Scientist: The target is a DUF386 domain-containing protein from Chitinophagaceae, perhaps one domain of it. Its sequence: MIIDHLSHCERWFHLGPLFEKAFRYLQETDWQNLESGKYAIEGDRLFAIVQEYETKDAAGEQMESHRTYTDIQYLISGSEQMGLSIAADQTITRPYNPEDDYQLYGNSPDNFVQFHPGMFAVFYPTDLHAPCLHPQEQPVKVKKVVIKVMND
The binder is a nanobody, numbered sequentially along the chain shown, not by an antibody scheme. Its starting sequence: QVQLVESGGGSVQPGESLRLSCQASGRSISNLAMAWYRQAPGKQRELVARITLLGLQKYGDSAWGRFTISRDNTRNTVYLQMTSLNVEDTAVYYCNGGDSEDPRAENREEYWGRGTQVTVSS

In silico complex, binder last:
Amino acid sequence: MIIDHLSHCERWFHLGPLFEKAFRYLQETDWQNLESGKYAIEGDRLFAIVQEYETKDAAGEQMESHRTYTDIQYLISGSEQMGLSIAADQTITRPYNPEDDYQLYGNSPDNFVQFHPGMFAVFYPTDLHAPCLHPQEQPVKVKKVVIKVMND
Amino acid sequence: QVQLVESGGGSVQPGESLRLSCQASGRSISNLAMAWYRQAPGKQRELVARITLLGLQKYGDSAWGRFTISRDNTRNTVYLQMTSLNVEDTAVYYCNGGDSEDPRAENREEYWGRGTQVTVSS
Repeated sequence: MIIDHLSHCERWFHLGPLFEKAFRYLQETDWQNLESGKYAIEGDRLFAIVQEYETKDAAGEQMESHRTYTDIQYLISGSEQMGLSIAADQTITRPYNPEDDYQLYGNSPDNFVQFHPGMFAVFYPTDLHAPCLHPQEQPVKVKKVVIKVMND
Repeated sequence: QVQLVESGGGSVQPGESLRLSCQASGRSISNLAMAWYRQAPGKQRELVARITLLGLQKYGDSAWGRFTISRDNTRNTVYLQMTSLNVEDTAVYYCNGGDSEDPRAENREEYWGRGTQVTVSS
């Protein structure tokens, strides 16, 4: 799990060529002016999902994980809280579905982190996360890009 | 005056491939977001693929995994490589260019080609 600001992303280029390419696209793209949706960068190996939504309450939200892809989640505008845990002995509530690369867990997050514009997180397959939470009782409009980096 | 001219359409059998080209003149595509749209008989025009200035590629639901949009700014040309064609892909394909990456942007300058026919039949 990595949590950093995009201004420091060059220290992470050594993670691999797809990560370097992803961070360079994050630096160079005007994400605020892109329409929401799925964008290919390098076929199925590297793609971006531009999302716009309102944040939600933490109550009843479940942590998720992915197997095929590592996430780079970059906050463009707004603010959100993310619930976080490292995979260990959590209870699976929805088994892994290979069609959407998605598994759910019933446990509460061990930690919560506040995200602001310009921050990113890297979520490996063992990094459980509950994104899209508002830090207060009122929803906040968020624009975010999730870059999917295919695992070896 | 900006012109977009499509080529590479034609008749093919299901499962075959085609490559469409869109040659631009009067303006460099290096400053345009480029796209392919299609319109089948009796249907509304729909997005097939869009490519941003930096090469990000957005696809319509039916095109993902089968079609690839690309741009060659040196040749002022946009391509659509279509594979695994089926009868539902039969349509007129239109090249589109715009001066904003957001296709819904107010006051967006927008250019359209005349279209090229693609027919998929057994």
Where does it sit?

Colleague: On a patch built from a target helix and loop (Tyr25 to Ser36) and the neighbouring strands (Lys38 to Ile41, plus Phe47). The second binding loop, CDR2, does most of the work. Binder Leu56 lies among target Tyr25, Thr29, Trp31, Tyr39 and Ile41, while binder Arg50 and Lys58 form salt bridges with target Glu35. From CDR3, Arg104 also pairs with Glu35 and Pro103 rests against it. Framework Trp64 covers Lys38 and Ala40.

Scientist: How is each effect judged?

Colleague: Nothing here is measured in a lab: the structures are computed, and each effect is read from how well a structure prediction model rates the interface.

Scientist: The first mutant combines Thr52→Ile in CDR2 with Glu101→Asp and Asp102→Asn in CDR3. What do those residues do beforehand?

Colleague: Little. Thr52 grazes target Leu34, Glu101 grazes Asn33 and Leu34, and Asp102 grazes Asn33. The triple mutant ranks far better than the start and becomes the template. Ile52 now sits firmly against Leu34, and the Asn102 side chain hydrogen-bonds to the backbone of target Asn33; Asp101 still only grazes. A greasier residue beside Leu34 probably helps, but the three mutations arrive together, so none earns sole credit.

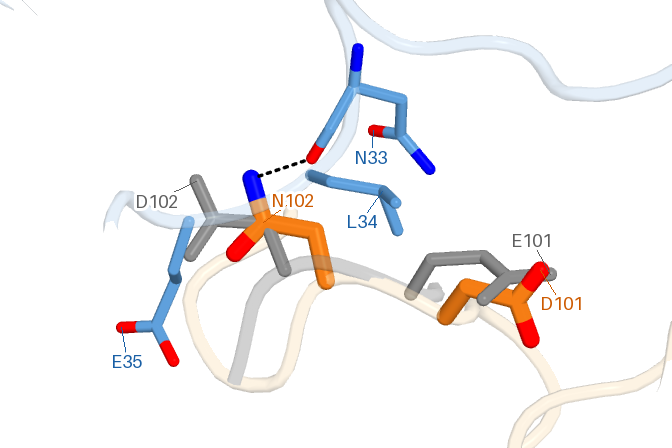
Glu101→Asp and Asp102→Asn near target Asn33, Leu34 and Glu35, with the old side chains gray, the new ones orange and the target's residues blue. Throughout, dashed lines are the polar contacts of just the one model drawn; the description keeps to bonds found in a majority of the models.

Scientist: Next, three CDR2 mutations: Arg50→Leu, Gly55→Glu and Leu56→Phe.

Colleague: In the template, Arg50 holds the salt bridge with target Glu35, Gly55 brushes Ala40, and Leu56 fills the pocket of Tyr25, Trp31, Tyr39 and Ile41. Together the mutations are predicted to diminish binding strongly, so the template stays. The model finds no placement it trusts, which leaves no new contacts to read. Leu50 has no charge to offer Glu35, a likely part of the loss, though the shares can't be separated.

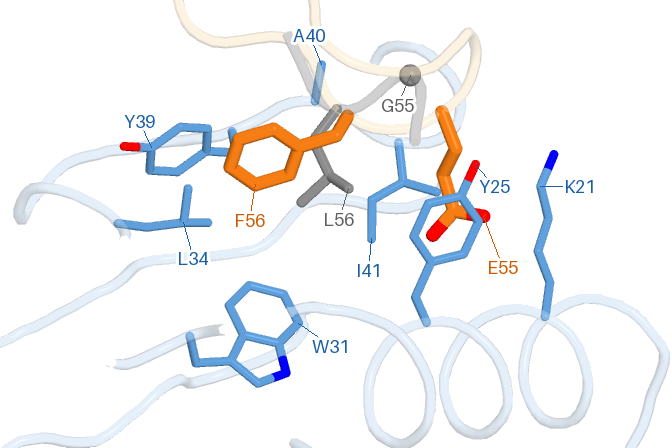
Leu56→Phe and Gly55→Glu, laid onto the earlier pose, near target Lys21, Tyr25, Trp31, Leu34, Tyr39, Ala40 and Ile41.

Scientist: And Leu56→Arg alone?

Colleague: That puts a charge where Leu56 touches Tyr25, Trp31, Tyr39 and Ile41. The predicted effect is strongly negative, and the template is unchanged. Again the binding pose can't be placed with confidence. This time a single mutation is responsible, and the likely reason is that a long, charged side chain suits a largely greasy pocket poorly.

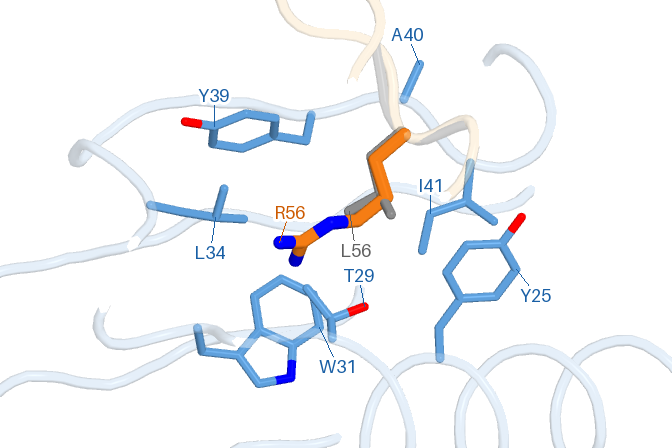
Leu56→Arg, laid onto the earlier pose, near target Tyr25, Thr29, Trp31, Leu34, Tyr39, Ala40 and Ile41.

Scientist: Now CDR3: Asn102→His, on its own.

Colleague: Asn102 packs against target Asn33 and hydrogen-bonds to its backbone. The mutant ranks far worse than the template, which is kept. No trustworthy pose emerges. Histidine can also hydrogen-bond, so polarity alone doesn't explain the drop; its bulkier ring may simply fit less well.

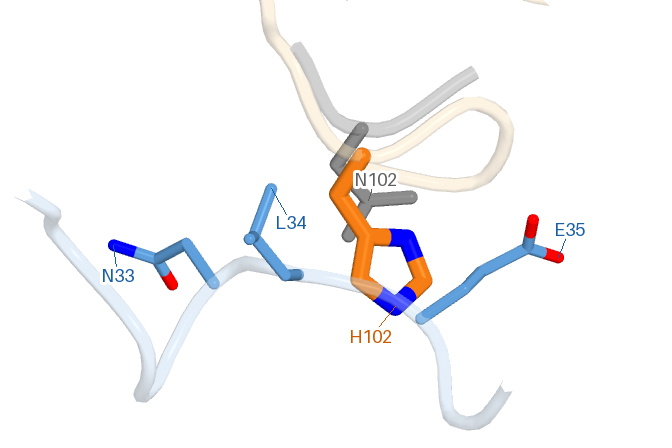
Asn102→His near target Asn33, Leu34 and Glu35.

Scientist: What about Arg50→Thr, Tyr59→Trp and Asn102→Leu together?

Colleague: Arg50 supplies the salt bridge to Glu35, Tyr59 lightly meets Lys38 and Ala40, and Asn102 makes its bond to the Asn33 backbone. The trio is predicted to diminish binding by a wide margin, so nothing carries forward. The modelled interface is too uncertain to interpret. Thr50 lacks the charge to pair with Glu35, and Leu102 lacks a polar side chain to bond with Asn33; either could contribute.

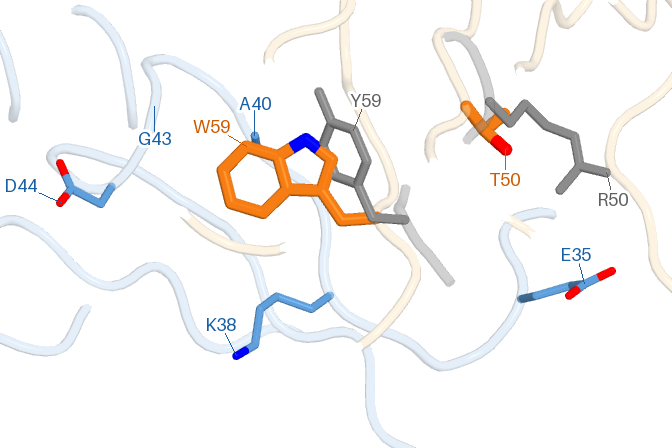
Tyr59→Trp and Arg50→Thr near target Glu35, Lys38, Ala40, Gly43 and Asp44.

Scientist: Ser100→Asn, also in CDR3?

Colleague: Ser100 comes near target Asn33 without a firm contact. The mutation is predicted to boost binding, a clear gain though not described as a large one, and Asn100 joins the template. It now hydrogen-bonds to Asn33. The longer polar side chain probably reaches what serine doesn't.

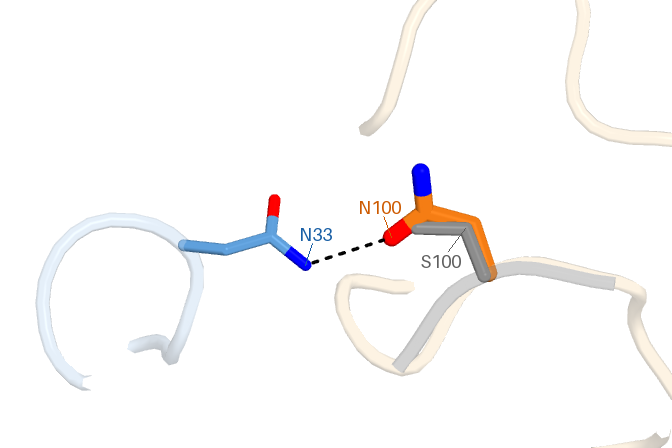
Ser100→Asn near target Asn33.

Scientist: Back in CDR2, take Gly55→Asn, Leu56→Arg and Gln57→Leu.

Colleague: Gly55 has only a glancing contact with Ala40. Leu56 fills the greasy pocket, and Gln57 pairs with Ala40 backbone to backbone. This mutant falls far below the template, which stands. The model offers no dependable pose. Arg56 brings the same mismatch of charge and greasy surroundings as it does alone, so it probably accounts for much of the harm; what the other two add is unknown.

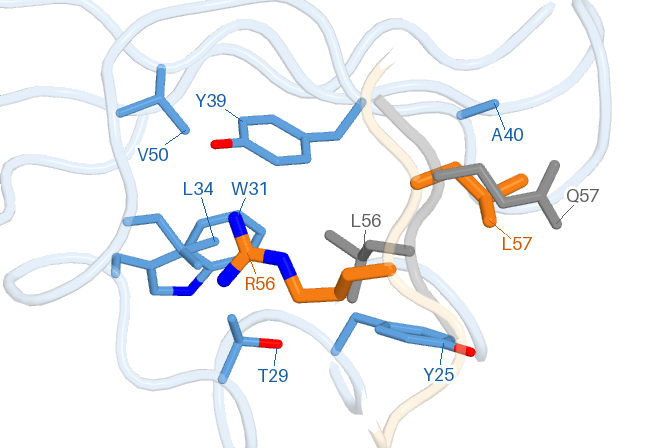
Leu56→Arg and Gln57→Leu, laid onto the earlier pose, near target Tyr25, Thr29, Trp31, Leu34, Tyr39, Ala40 and Val50.

Scientist: Then Ile52→Thr, Leu54→Trp and Lys58→Tyr?

Colleague: Ile52 rests on Leu34. Leu54 lies against Glu28 and Thr29 while its backbone bonds to Tyr25. Lys58 pairs with Glu35, bonds to the Ser36 backbone and lies along Tyr39. The predicted effect is strongly negative, and the template holds. With no reliable pose, the new contacts remain unknown. Tyr58 can't replace lysine's positive charge, a plausible factor, but the other two mutations may matter as well.

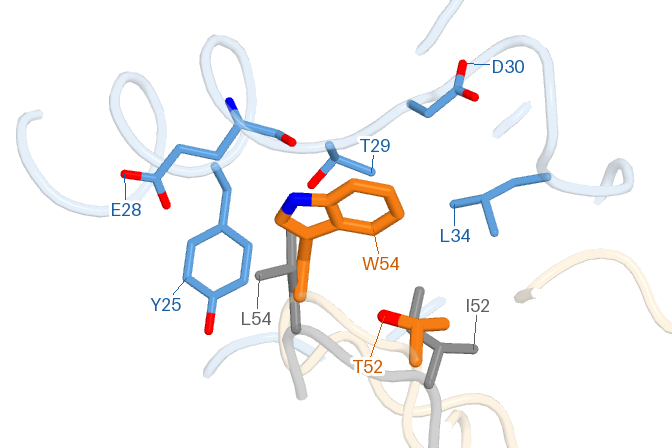
Leu54→Trp and Ile52→Thr near target Tyr25, Glu28, Thr29, Asp30 and Leu34.

Scientist: Ile52→Phe by itself?

Colleague: Here Ile52 is the residue against Leu34. The mutant ranks worse, though the drop isn't among the large ones, and isoleucine stays. Phe52 touches both Leu34 and Tyr39, so it gains contact of its own. Elsewhere, however, Lys58 loses its salt bridge to Glu35 and its bond to the Ser36 backbone, and Leu54 loses Thr29. The larger ring perhaps crowds out better interactions nearby.

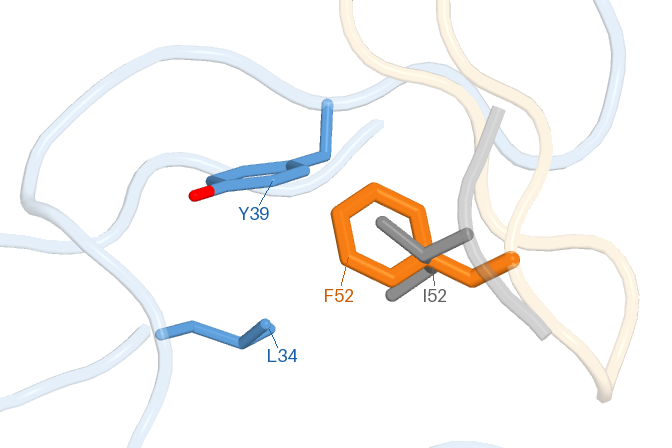
Ile52→Phe near target Leu34 and Tyr39.

Scientist: How about Gly55→Ser, Lys58→Arg and Pro103→Asp?

Colleague: Gly55 skims Ala40, Lys58 grips Glu35 and Ser36, and Pro103 rests on Glu35. The combination ranks far worse, leaving the template as it was. The modelled binder now sits differently: Ser55 bonds to target Glu64, Arg58 pairs with Asp100 and bonds to the Glu99 backbone, and Asp103 has no steady contact. Asp103 would bring negative charge near Glu35, which may disfavor the original pose, but the mutations can't be untangled.

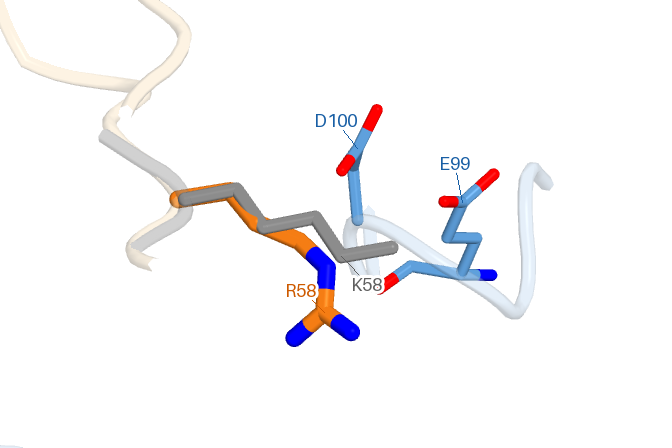
Lys58→Arg in the new pose, near target Glu99 and Asp100, with the old binder laid onto it.

Scientist: Lys58→Phe alone?

Colleague: Lys58 has three roles: the salt bridge to Glu35, the bond to the Ser36 backbone, and packing on Tyr39. Losing it is predicted to diminish binding greatly, so lysine remains. The pose is no longer confident. Phenylalanine could still meet Tyr39, but it has neither the charge nor the hydrogen-bonding group, the probable cause.

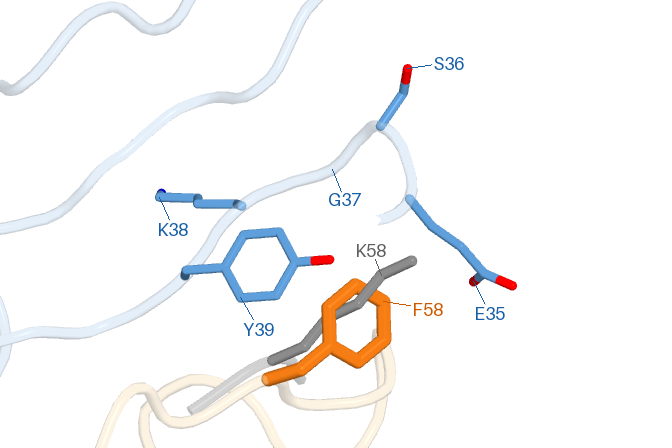
Lys58→Phe near target Glu35, Ser36, Gly37, Lys38 and Tyr39.

Scientist: Leu54→Tyr, Lys58→Val and Asn100→His?

Colleague: Leu54 covers Glu28 and Thr29, Lys58 anchors to Glu35 and Ser36, and Asn100 bonds to Asn33. Binding is again predicted to suffer heavily, and the template survives intact. No pose is clear enough to describe. Val58, like Phe58, can't form the salt bridge, which likely hurts; the effects of Tyr54 and His100 stay hidden.

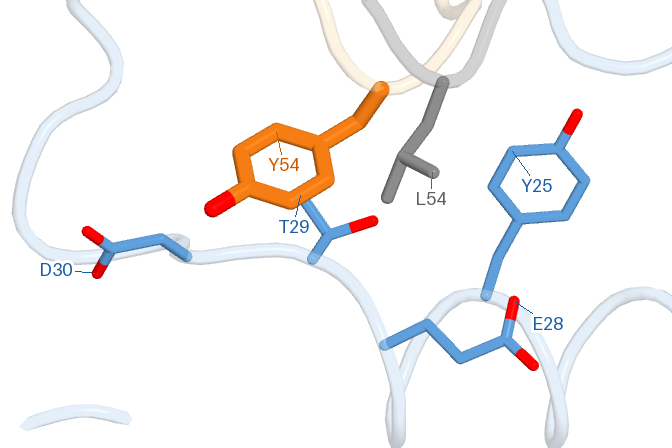
Leu54→Tyr near target Tyr25, Glu28, Thr29 and Asp30.

Scientist: Arg50→Lys keeps the positive charge. Does it keep the contact?

Colleague: Arg50's contact is the salt bridge with Glu35. It doesn't survive: the mutant ranks far worse, and arginine stays. Lys50 makes no steady contact, and the CDR3 bonds from Asn100 and Asn102 to Asn33 disappear, as does Arg104's salt bridge to Glu35. Charge alone seems insufficient; arginine's larger, differently shaped end group may matter.

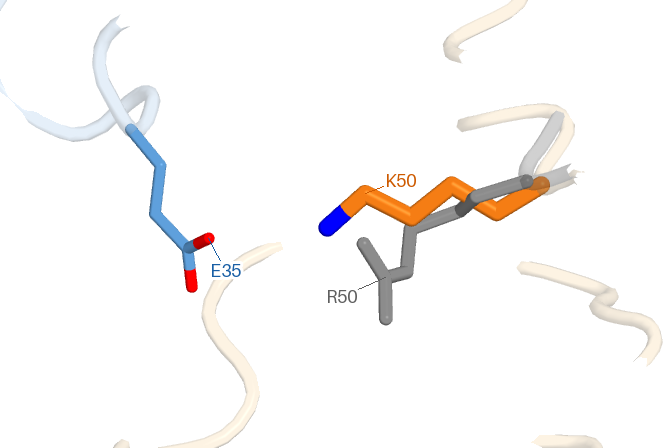
Arg50→Lys near target Glu35.

Scientist: Three in CDR3: Asp101→Tyr, Asn102→Gly and Glu106→Arg.

Colleague: Asp101 only skirts Asn33 and Leu34, Asn102 bonds to the Asn33 backbone, and Glu106 has no steady target contact. The predicted effect is strongly negative, with no change to the template. The model can't settle the pose. Glycine has no side chain to make Asn102's bond, a likely contributor, but Tyr101 and Arg106 can't be cleared.

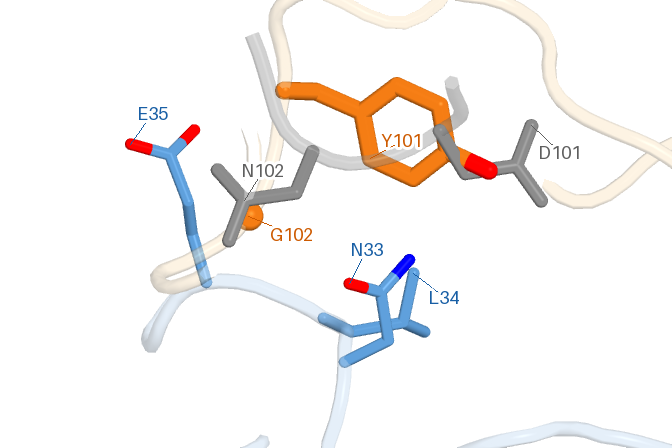
Asp101→Tyr and Asn102→Gly, laid onto the earlier pose, near target Asn33, Leu34 and Glu35.

Scientist: And Tyr59→Asn, Asn100→Asp and Pro103→Tyr?

Colleague: Tyr59 has slight contact with Lys38 and Ala40, Asn100 bonds to Asn33, and Pro103 rests on Glu35. This mutant also ranks far worse than the template. Its pose is not credible enough to show what replaces those contacts. Asp100 adds negative charge in a region that includes Glu35, which might count against it, but the three effects are inseparable.

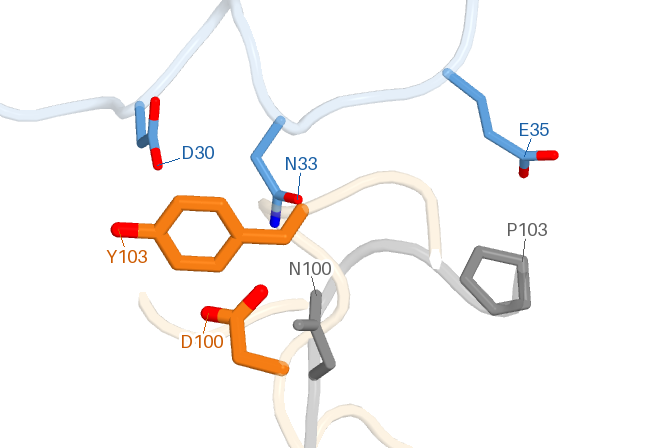
Pro103→Tyr and Asn100→Asp, laid onto the earlier pose, near target Asp30, Asn33 and Glu35.

Scientist: Which design ends up on top?

Colleague: The template carrying Thr52→Ile, Ser100→Asn, Glu101→Asp and Asp102→Asn. It ranks far better than the start, although its modelled interface is only moderately confident. Its sequence: QVQLVESGGGSVQPGESLRLSCQASGRSISNLAMAWYRQAPGKQRELVARIILLGLQKYGDSAWGRFTISRDNTRNTVYLQMTSLNVEDTAVYYCNGGDNDNPRAENREEYWGRGTQVTVSS

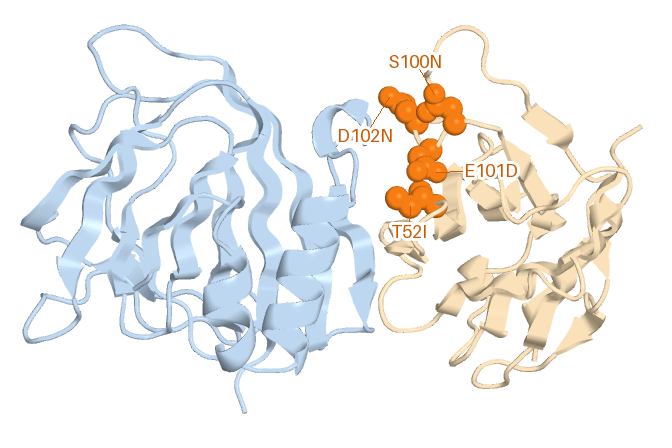
The whole final complex, with the target pale blue, the binder pale orange and the side chains that differ from the start shown as orange spheres.

Scientist: So what does this target want from a binder?

Colleague: The predictions favor three things. First, positive charge around target Glu35, in specific forms: arginine at 50, where even lysine fails, and lysine at 58, where phenylalanine fails alone. Arg104 joins them but is never mutated. Second, greasy side chains of the right size: leucine at 56, where arginine fails alone, and isoleucine at 52, where phenylalanine ranks worse. Leu54 looks useful too, though its replacements are tried only in combinations. Third, small polar side chains facing Asn33: asparagine at 100 is supported by a single mutation, and asparagine at 102 does better than histidine.

Scientist: And what should be avoided?

Colleague: Charge in the Leu56 pocket, loss of the Glu35 salt bridges, and extra bulk at 52. Changes at 55, 57, 59, 101, 103 and 106 are tested only alongside others, so their own effects remain open. Whether any of these designs really binds is still unknown.